Client: The target is a GNAT family N-acetyltransferase from Bacillota, possibly one domain of the full protein.
Target sequence: MELTLKTDRLLLHQITEEDFEFLIKLETRPENKKYEMEGIPQKDSIIKRCKGFIESTRGLPEEGAIRYIVYNEKNEMIGDVSLTCNWEKTKEWEIGYAFLSEYWGNGYATEAVRSVINFAFKELRIHKLMAFINSENTRSVALAKRIGMVQEGHMREARLIDGKWNDEFVFTLLETDLEPEA
Starting binder, a 64-residue minibinder: PPEISEYLYHRFKRMIRQYKIINDIDGEIDIEELAENNDMYSYEYRYLKRHGYDLSYEALFADD

The two are predicted to dock like this:
């Protein structure tokens, strides 16, 4: 199975252990992590999760997970996009993404995420894609809406962050919700 | 709504399987103890418990 994805401007490669320095940088950036957990994650925890993604890629296409590093047209690593199988029998998968703030505002995230969504439906043959997004993460909420995801849920007080309860939205996408490429 | 809780239930099962893989654990684990001592699992656990799910290891993996 070919796991490299290309768009007009971007190249997406599955992570390897050679990418851990970048992944630590990405996961310790406060502007990306403030909506997901208290504080900054420990380096050892990041590495364990990344190794888990690498190992889980062996379960594709039926189950498992894959995490992509996104490269822009200048060959800079700008973020990641991931797919994780939550229920193999029903082919229900989850998408996650994070991009370094210096690269925001260029349409990169939308372009990358659309490429991964197309791979998920066309190559992995999934049924349903989900995203769980902190309701105050307006950039991620806007991206989910822009790519055509539908808000199916609002989980009140889903996450405790810095002593404050945070709500989460549940966004979903079916293959029939995909926008035709213009 | 129950449909969202069902998504989370299977997501939680997947998170537990990944935890076992990452930590090279072959046997059962105490789910409540894990959730109480690890913030990554605590919020999903409490959400599902509030919605009436049995999250004991035996209940989660009875079909495995």
């Amino acid at each position: 199975m070919e796991l490299t994805l290309k768009t007009d401007r971007l190249l997406l490669h599955q992570i390897t252990e050679e990418d851990f320095e970048f992944l630590i940088k990405l996961e310790t950036r406060p502007e990306n992590k403030k909506y997901e957990m208290e504080g900054i994650p420990q380096k050892d925890s990041i590495i364990k999760r990344c190794k888990g993604f690498i190992e889980s890629t062996r379960g594709l296409p039926e189950e498992g997970a894959i995490r992509y590093i996104v490269y822009n047209e200048k060959n800079e690593m700008i973020g990641d996009v991931s797919l994780t199988c939550n229920w193999e029998k029903t082919k229900e998968w989850e998408i996650g993404y994070a991009f370094l703030s210096e690269y925001w505002g260029n349409g990169y995230a939308t372009e990358a995420v659309r490429s991964v969504i197309n791979f998920a439906f066309k190559e992995l043959r999934i049924h349903k894609l989900m995203a769980f997004i902190n309701s105050e993460n307006t950039r991620s909420v806007a991206l989910a809406k822009r790519i055509g995801m539908v808000q199916e849920g609002h989980m009140r007080e889903a996450r405790l962050i810095d002593g404050k309860w945070n709500d989460e939205f549940v966004f979903t996408l079916l293959e029939t919700d995909l926008e035709p490429e213009a | 709504p129950p449909e969202i809780s069902e998504y989370l239930y299977h997501r939680f099962k997947r998170m537990i399987r990944q935890y076992k893989i990452i930590n090279d654990i072959d046997g059962e684990i105490d789910i409540e103890e894990l959730a109480e001592n690890n913030d990554m699992y605590s919020y999903e656990y409490r959400y599902l418990k509030r919605h009436g799910y049995d999250l004991s290891y035996e209940a989660l993996f009875a079909d495995d």
Every structure and every effect on binding discussed here is a computer prediction, not a measurement. The first round changes one residue in the binder's helix 1. How would binding to the target shift if the binder took on Arg11→Asn?

Consultant: It would probably weaken, by a large margin. In the starting design, Arg11 forms a salt bridge with the target's Glu94 and packs against the target's Asn86 and Phe132. With Asn11, the model no longer settles on a reliable way of docking the binder. The likely reason is that Asn is shorter and uncharged, so it cannot replace the salt bridge. The starting design stays as the template, meaning the best design so far.

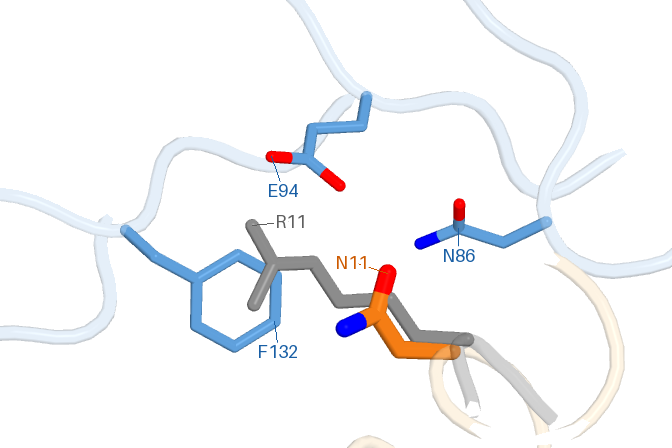
Arg11→Asn in close-up, with the old side chain in gray, the new one in orange and the target's Asn86, Glu94 and Phe132 in blue. Each close-up shows one of several predicted models, with close polar atoms joined by dashes; the text goes by what most predictions agree on, which may be fewer bonds.

Client: The next round puts a different residue at position 11 and adds two changes in helix 3: Arg11→Val, Tyr43→Glu and Arg50→Ala. Does this combination weaken binding?

Consultant: Yes, sharply, according to the prediction. Again the model finds no dependable docked arrangement. Val11 is greasy but has no charge to offer the target's Glu94. Tyr43 had packed on the target's Arg159 and Leu160, with its side chain hydrogen-bonding to the backbone of Leu160. Arg50 had no lasting contact to lose. Losing the charge at position 11 may again matter most, but the three changes came together and can't be separated. The template is unchanged.

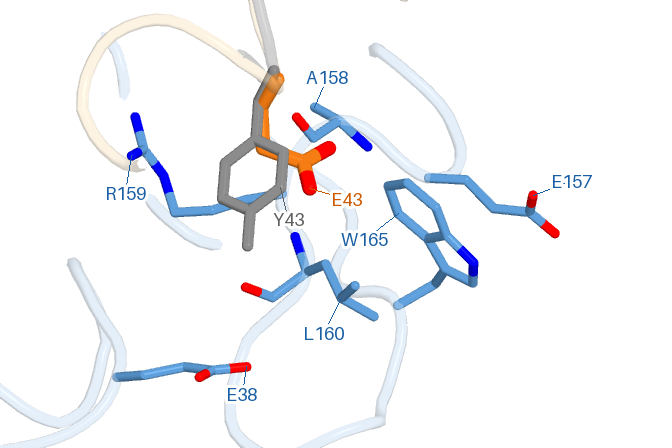
Tyr43→Glu, with the variant laid onto the earlier design's pose, beside the target's Glu38, Glu157, Ala158, Arg159, Leu160 and Trp165.

Client: Back to helix 1, with a single change. Is the Tyr7→Ile variant a poorer binder of the target than the template?

Consultant: No, it is predicted to be a better one. Tyr7 packs on the target's Glu92, Lys128 and Met130 and hydrogen-bonds to Lys128 and Glu152. Ile7 gives up those hydrogen bonds and packs on Met130 and Phe132 instead. A compact, greasy side chain probably suits those two greasy neighbors better. Ile7 is carried forward in the new template.

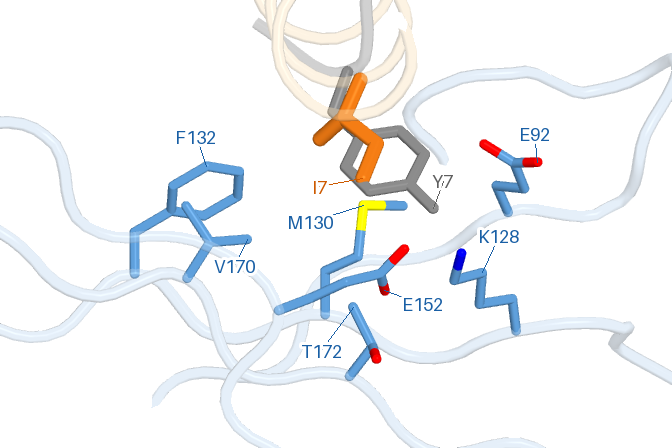
Tyr7→Ile beside the target's Glu92, Lys128, Met130, Phe132, Glu152, Val170 and Thr172.

Client: This round adds positive charge in three places: His10→Arg in helix 1, Met40→Lys in a loop and Glu58→Lys in helix 4. What would you expect if all three were applied to the binder and then tested against the target?

Consultant: Expect weaker binding, likely. Arg10 keeps His10's packing on the target's Trp87 and gains a salt bridge with the target's Glu92, which looks favorable on paper. Lys40, however, sits near the target's Arg49, and repulsion between the two positive charges may contribute to the loss. Position 58 has no steady target contact either way. No single change can be blamed, and none is kept.

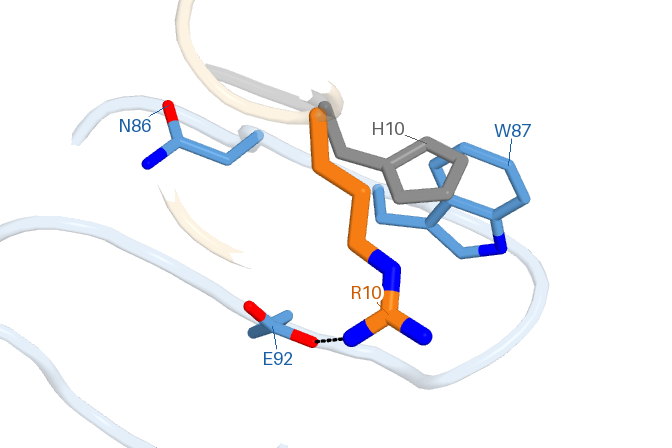
His10→Arg beside the target's Asn86, Trp87 and Glu92.

Client: Two more helix 1 positions change together: Arg14→Ser and Gln18→Trp. Does the pair improve binding, or is it a liability?

Consultant: It improves predicted binding. Arg14 had a salt bridge with the target's Glu94, plus contacts with Thr84 and Asn86. Ser14 keeps only the packing and hydrogen bond at Asn86. Gln18 had merely brushed the target's Phe53, whereas Trp18 packs on the target's Arg49, Gly52, Phe53 and Thr84. Arg11 also gains a salt bridge with the target's Glu168. The large aromatic ring probably covers more surface than Gln could, though the two changes weren't tested apart. Both join the template.

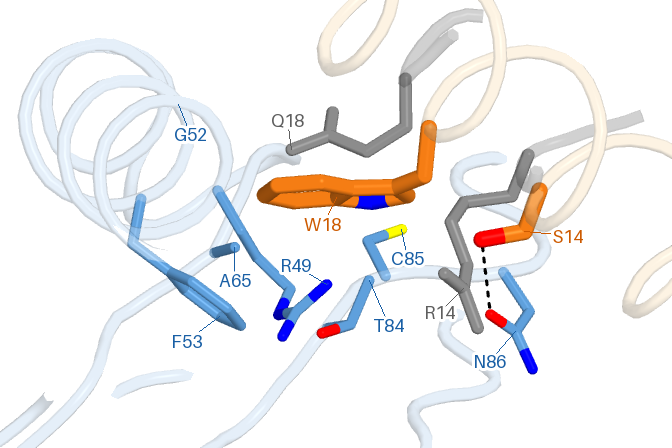
Arg14→Ser and Gln18→Trp beside the target's Arg49, Gly52, Phe53, Ala65, Thr84, Cys85 and Asn86.

Client: Now Ile4→Phe and Leu8→Asn, both in helix 1, with Asn38→Tyr in a loop. Does this set strengthen or weaken the complex with the target?

Consultant: Weakens it, by prediction. Ile4 packs on the target's Glu152, while Phe4 moves to Gly153 and Val170. Leu8 packs on the target's Met155, and Asn8 makes only slight contact there. Tyr38 finds no lasting partner. Polar Asn is probably a poor match for greasy Met155, but the round doesn't isolate that effect. The template stays.

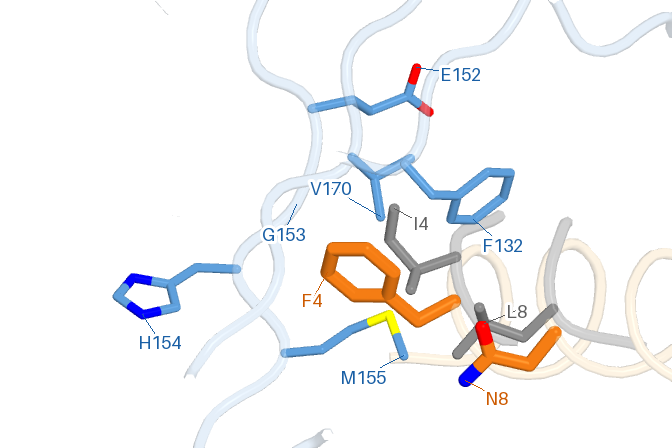
Ile4→Phe and Leu8→Asn beside the target's Phe132, Glu152, Gly153, His154, Met155 and Val170.

Client: Next come Glu3→Gln and Ile22→Glu, toward either end of helix 1, and Asp39→Pro in a loop. How would binding to the target shift if the binder took on all three?

Consultant: It would probably not shift. Glu3 has a salt bridge with the target's Lys128 but also sits near the like-charged Glu152; Gln3 loses both interactions. Glu22 keeps Ile22's packing on the target's Arg49 and adds a salt bridge to it. Pro39 still packs on the target's Met37, as Asp39 did. Gains and losses may simply offset one another. Nothing is carried forward.

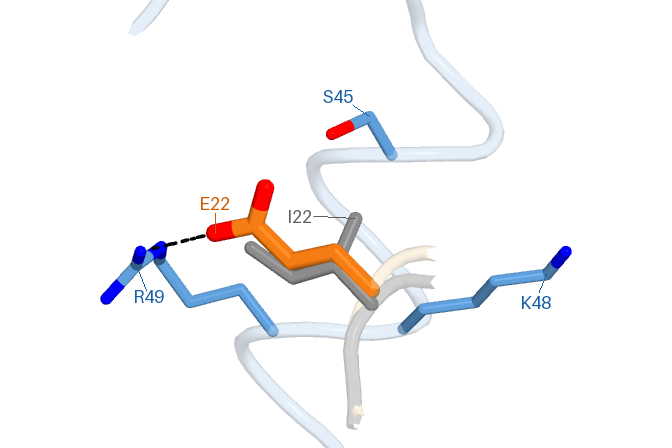
Ile22→Glu beside the target's Ser45, Lys48 and Arg49.

Client: This round combines His10→Tyr and Ser14→Ala in helix 1 with Tyr43→Phe in helix 3. Does it weaken binding?

Consultant: Yes, it is predicted to. Tyr10 still packs on the target's Trp87, and Phe43 still packs on the target's Met155 and Ala158, as Tyr43 does in this template. Ala14 keeps its packing on the target's Asn86 but loses the hydrogen bond, since its side chain cannot form one. That may contribute, as may the loss of Asp24's salt bridge with the target's Lys48. The round leaves the shares unresolved, and the template holds.

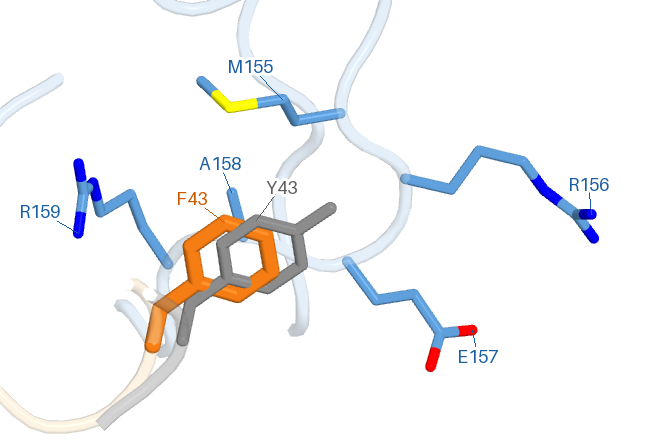
Tyr43→Phe beside the target's Met155, Arg156, Glu157, Ala158 and Arg159.

Client: Glu3→Gln returns, this time alone. Is that variant a poorer binder of the target than the template?

Consultant: No, an equivalent binder, as far as the prediction can tell. Gln3 has no steady target contact. It loses the attraction to the target's Lys128 along with the repulsion from Glu152, and the two may roughly cancel. Glu3 stays in the template.

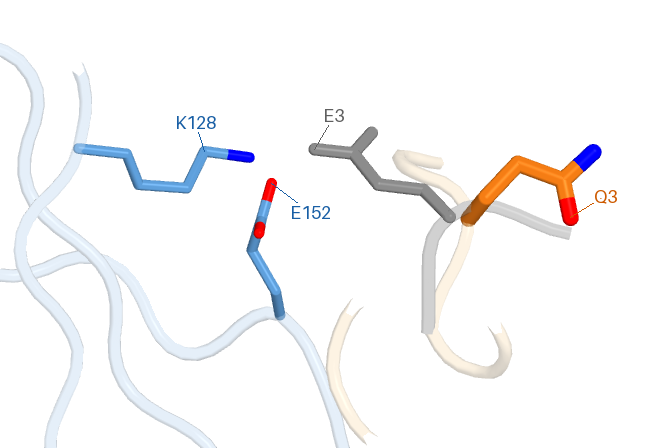
Glu3→Gln beside the target's Lys128 and Glu152.

Client: Three larger swaps follow: His10→Met in helix 1, Asp24→Trp in a loop and Glu44→Tyr in helix 3. What would you expect if they were applied to the binder and then tested against the target?

Consultant: Expect weaker binding, likely. Met10 still packs on the target's Trp87. Asp24 loses its salt bridge with the target's Lys48, and Trp24 finds nothing lasting in its place. Glu44 loses its salt bridge with the target's Arg159, and Tyr44 makes only light contacts. Losing two charge pairs may explain the drop, though the changes can't be told apart. The template is unchanged.

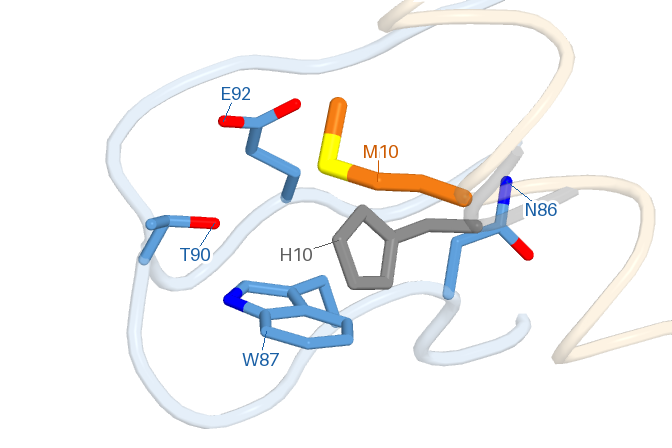
His10→Met beside the target's Asn86, Trp87, Thr90 and Glu92.

Client: Ile22→Glu comes back with two new companions, Pro1→Ser at the start of the chain and Ser56→Thr in a loop. Does this set improve binding, or is it a liability?

Consultant: It improves predicted binding. Glu22 again packs on the target's Arg49 and forms a salt bridge with it, a sensible pairing of opposite charges. Positions 1 and 56 have no steady target contact before or after. Still, Glu22 made the same contacts in its earlier round without a gain, so the credit remains unsettled. All three changes enter the template.

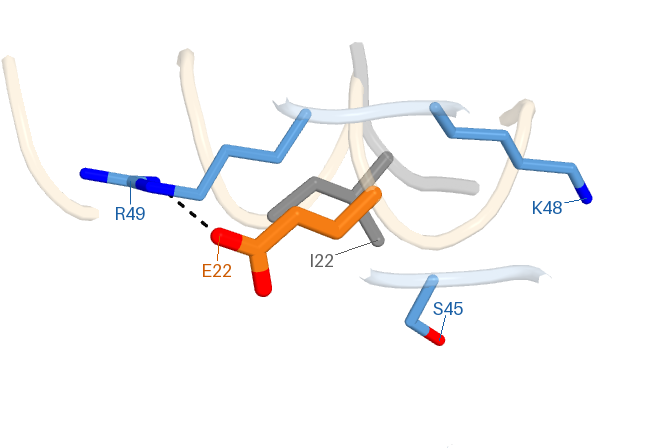
Ile22→Glu beside the target's Ser45, Lys48 and Arg49.

Client: Now Ile21→Leu in helix 1 is paired with Tyr43→Asp in helix 3. Does the pair strengthen or weaken the complex with the target?

Consultant: Weakens it, by prediction. Leu21 packs a little more firmly on the target's Gly52. Tyr43 loses its packing on the target's Met155 and Ala158; Asp43 instead packs on Arg159 and hydrogen-bonds to the backbone of Leu160. A small, charged side chain probably covers that greasy patch less well than Tyr, although the pair wasn't separated. The template stays.

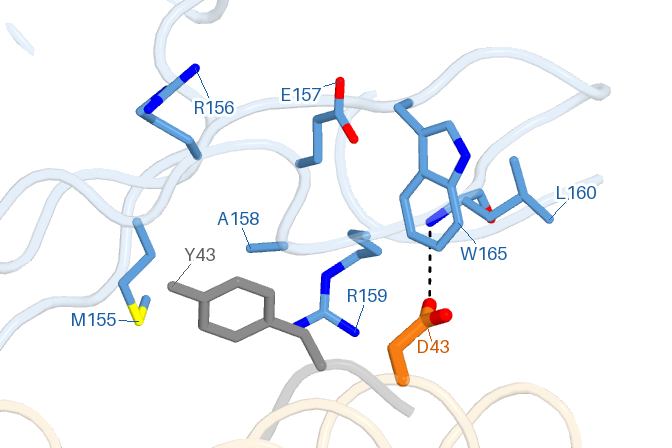
Tyr43→Asp beside the target's Met155, Arg156, Glu157, Ala158, Arg159, Leu160 and Trp165.

Client: His10→Arg and Met40→Lys reappear, now with Asn38→Asp beside Met40 in the loop. How would binding to the target shift if the binder took on these three?

Consultant: It would probably not shift. Arg10 gains a salt bridge with the target's Glu92 while still packing on Trp87. Lys40 gives up Met40's packing on the target's Glu36, Met37 and Arg159 for a salt bridge with Glu38. Asp38 touches nothing steadily. The contacts don't show why two new salt bridges bring no benefit. None of the changes is kept.

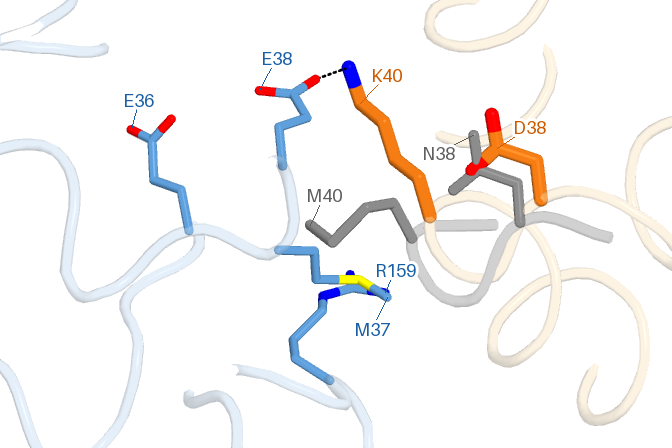
Met40→Lys and Asn38→Asp beside the target's Glu36, Met37, Glu38 and Arg159.

Client: His10→Arg is tried once more, with Lys13→Arg one turn along helix 1. Does this pair weaken binding?

Consultant: No, predicted binding looks unaffected. Arg10 makes the same contacts with the target's Trp87 and Glu92, and Arg13 adds packing on Trp87 where Lys13 had no steady contact. These extra contacts bring no visible gain, and the contacts alone don't say why. The template keeps His10 and Lys13.

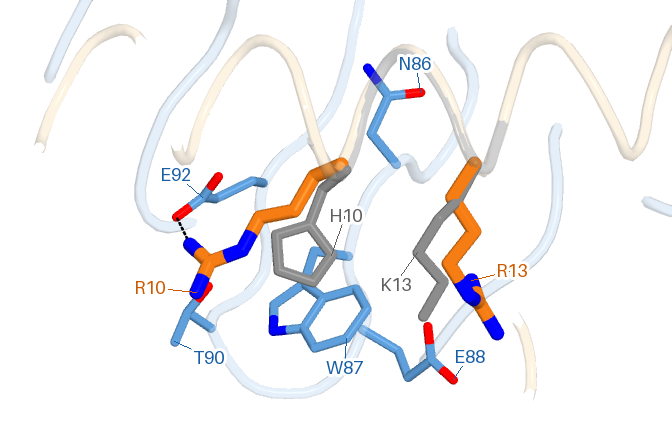
His10→Arg and Lys13→Arg beside the target's Asn86, Trp87, Glu88, Thr90 and Glu92.

Client: This round changes Ile7→Met in helix 1 and Glu44→Thr in helix 3. Is the variant a poorer binder of the target than the template?

Consultant: No, an equivalent binder, by prediction. Met7 still packs on the target's Met130 but loses Phe132, which Leu8 now packs against. Thr44 loses Glu44's salt bridge with the target's Arg159, while Asp39 gains one. These replacements may balance the losses. The template is not altered.

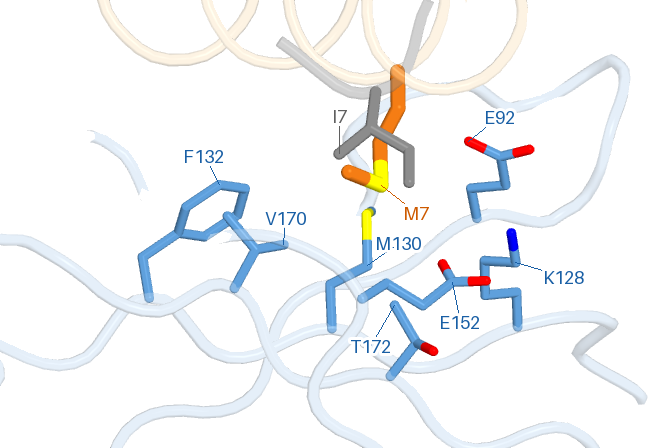
Ile7→Met beside the target's Glu92, Lys128, Met130, Phe132, Glu152, Val170 and Thr172.

Client: Which design finishes as the best?

Consultant: The template set by the round with Pro1→Ser, Ile22→Glu and Ser56→Thr, which also carries Tyr7→Ile, Arg14→Ser and Gln18→Trp. It is predicted to bind far better than the starting design.
Final binder: SPEISEILYHRFKSMIRWYKIENDIDGEIDIEELAENNDMYSYEYRYLKRHGYDLTYEALFADD

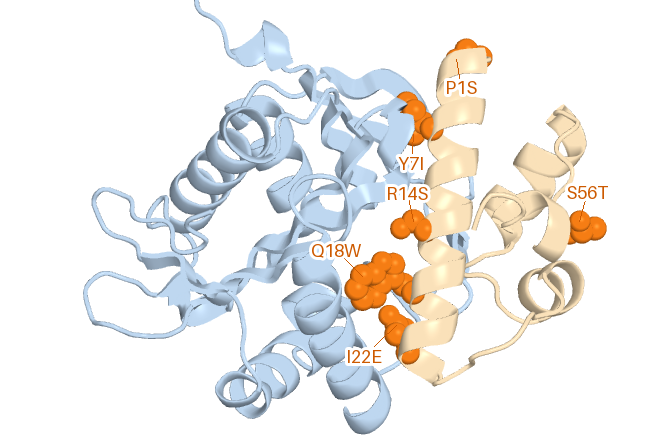
The whole final complex, with the target in pale blue, the binder in pale orange and the side chains that differ from the start as orange spheres.

Client: What does this target want from a binder?

Consultant: The predictions favor a helix 1 that carries most of the interface. Position 11 needs a long, positive side chain for the target's Glu94; Asn alone is very costly. Position 7 favors compact, greasy Ile against Met130 and Phe132, with Met perhaps tolerated. Position 18 seems to want a broad aromatic such as Trp, and position 14 a small polar residue such as Ser, though those two arrived together. Glu22 suits the target's Arg49, but its benefit is uncertain.

At position 10, facing the target's Trp87, His works and Arg seems to add nothing. Position 3 tolerates losing its charge. In helix 3, keeping Tyr43 is the cautious choice: Glu, Asp and Phe there all appeared in weaker variants, but never alone. What to avoid is an uncharged residue at position 11 and, more tentatively, a polar one at position 8 against Met155. Nor should a new salt bridge be assumed to help: those at positions 10 and 40 brought no predicted gain.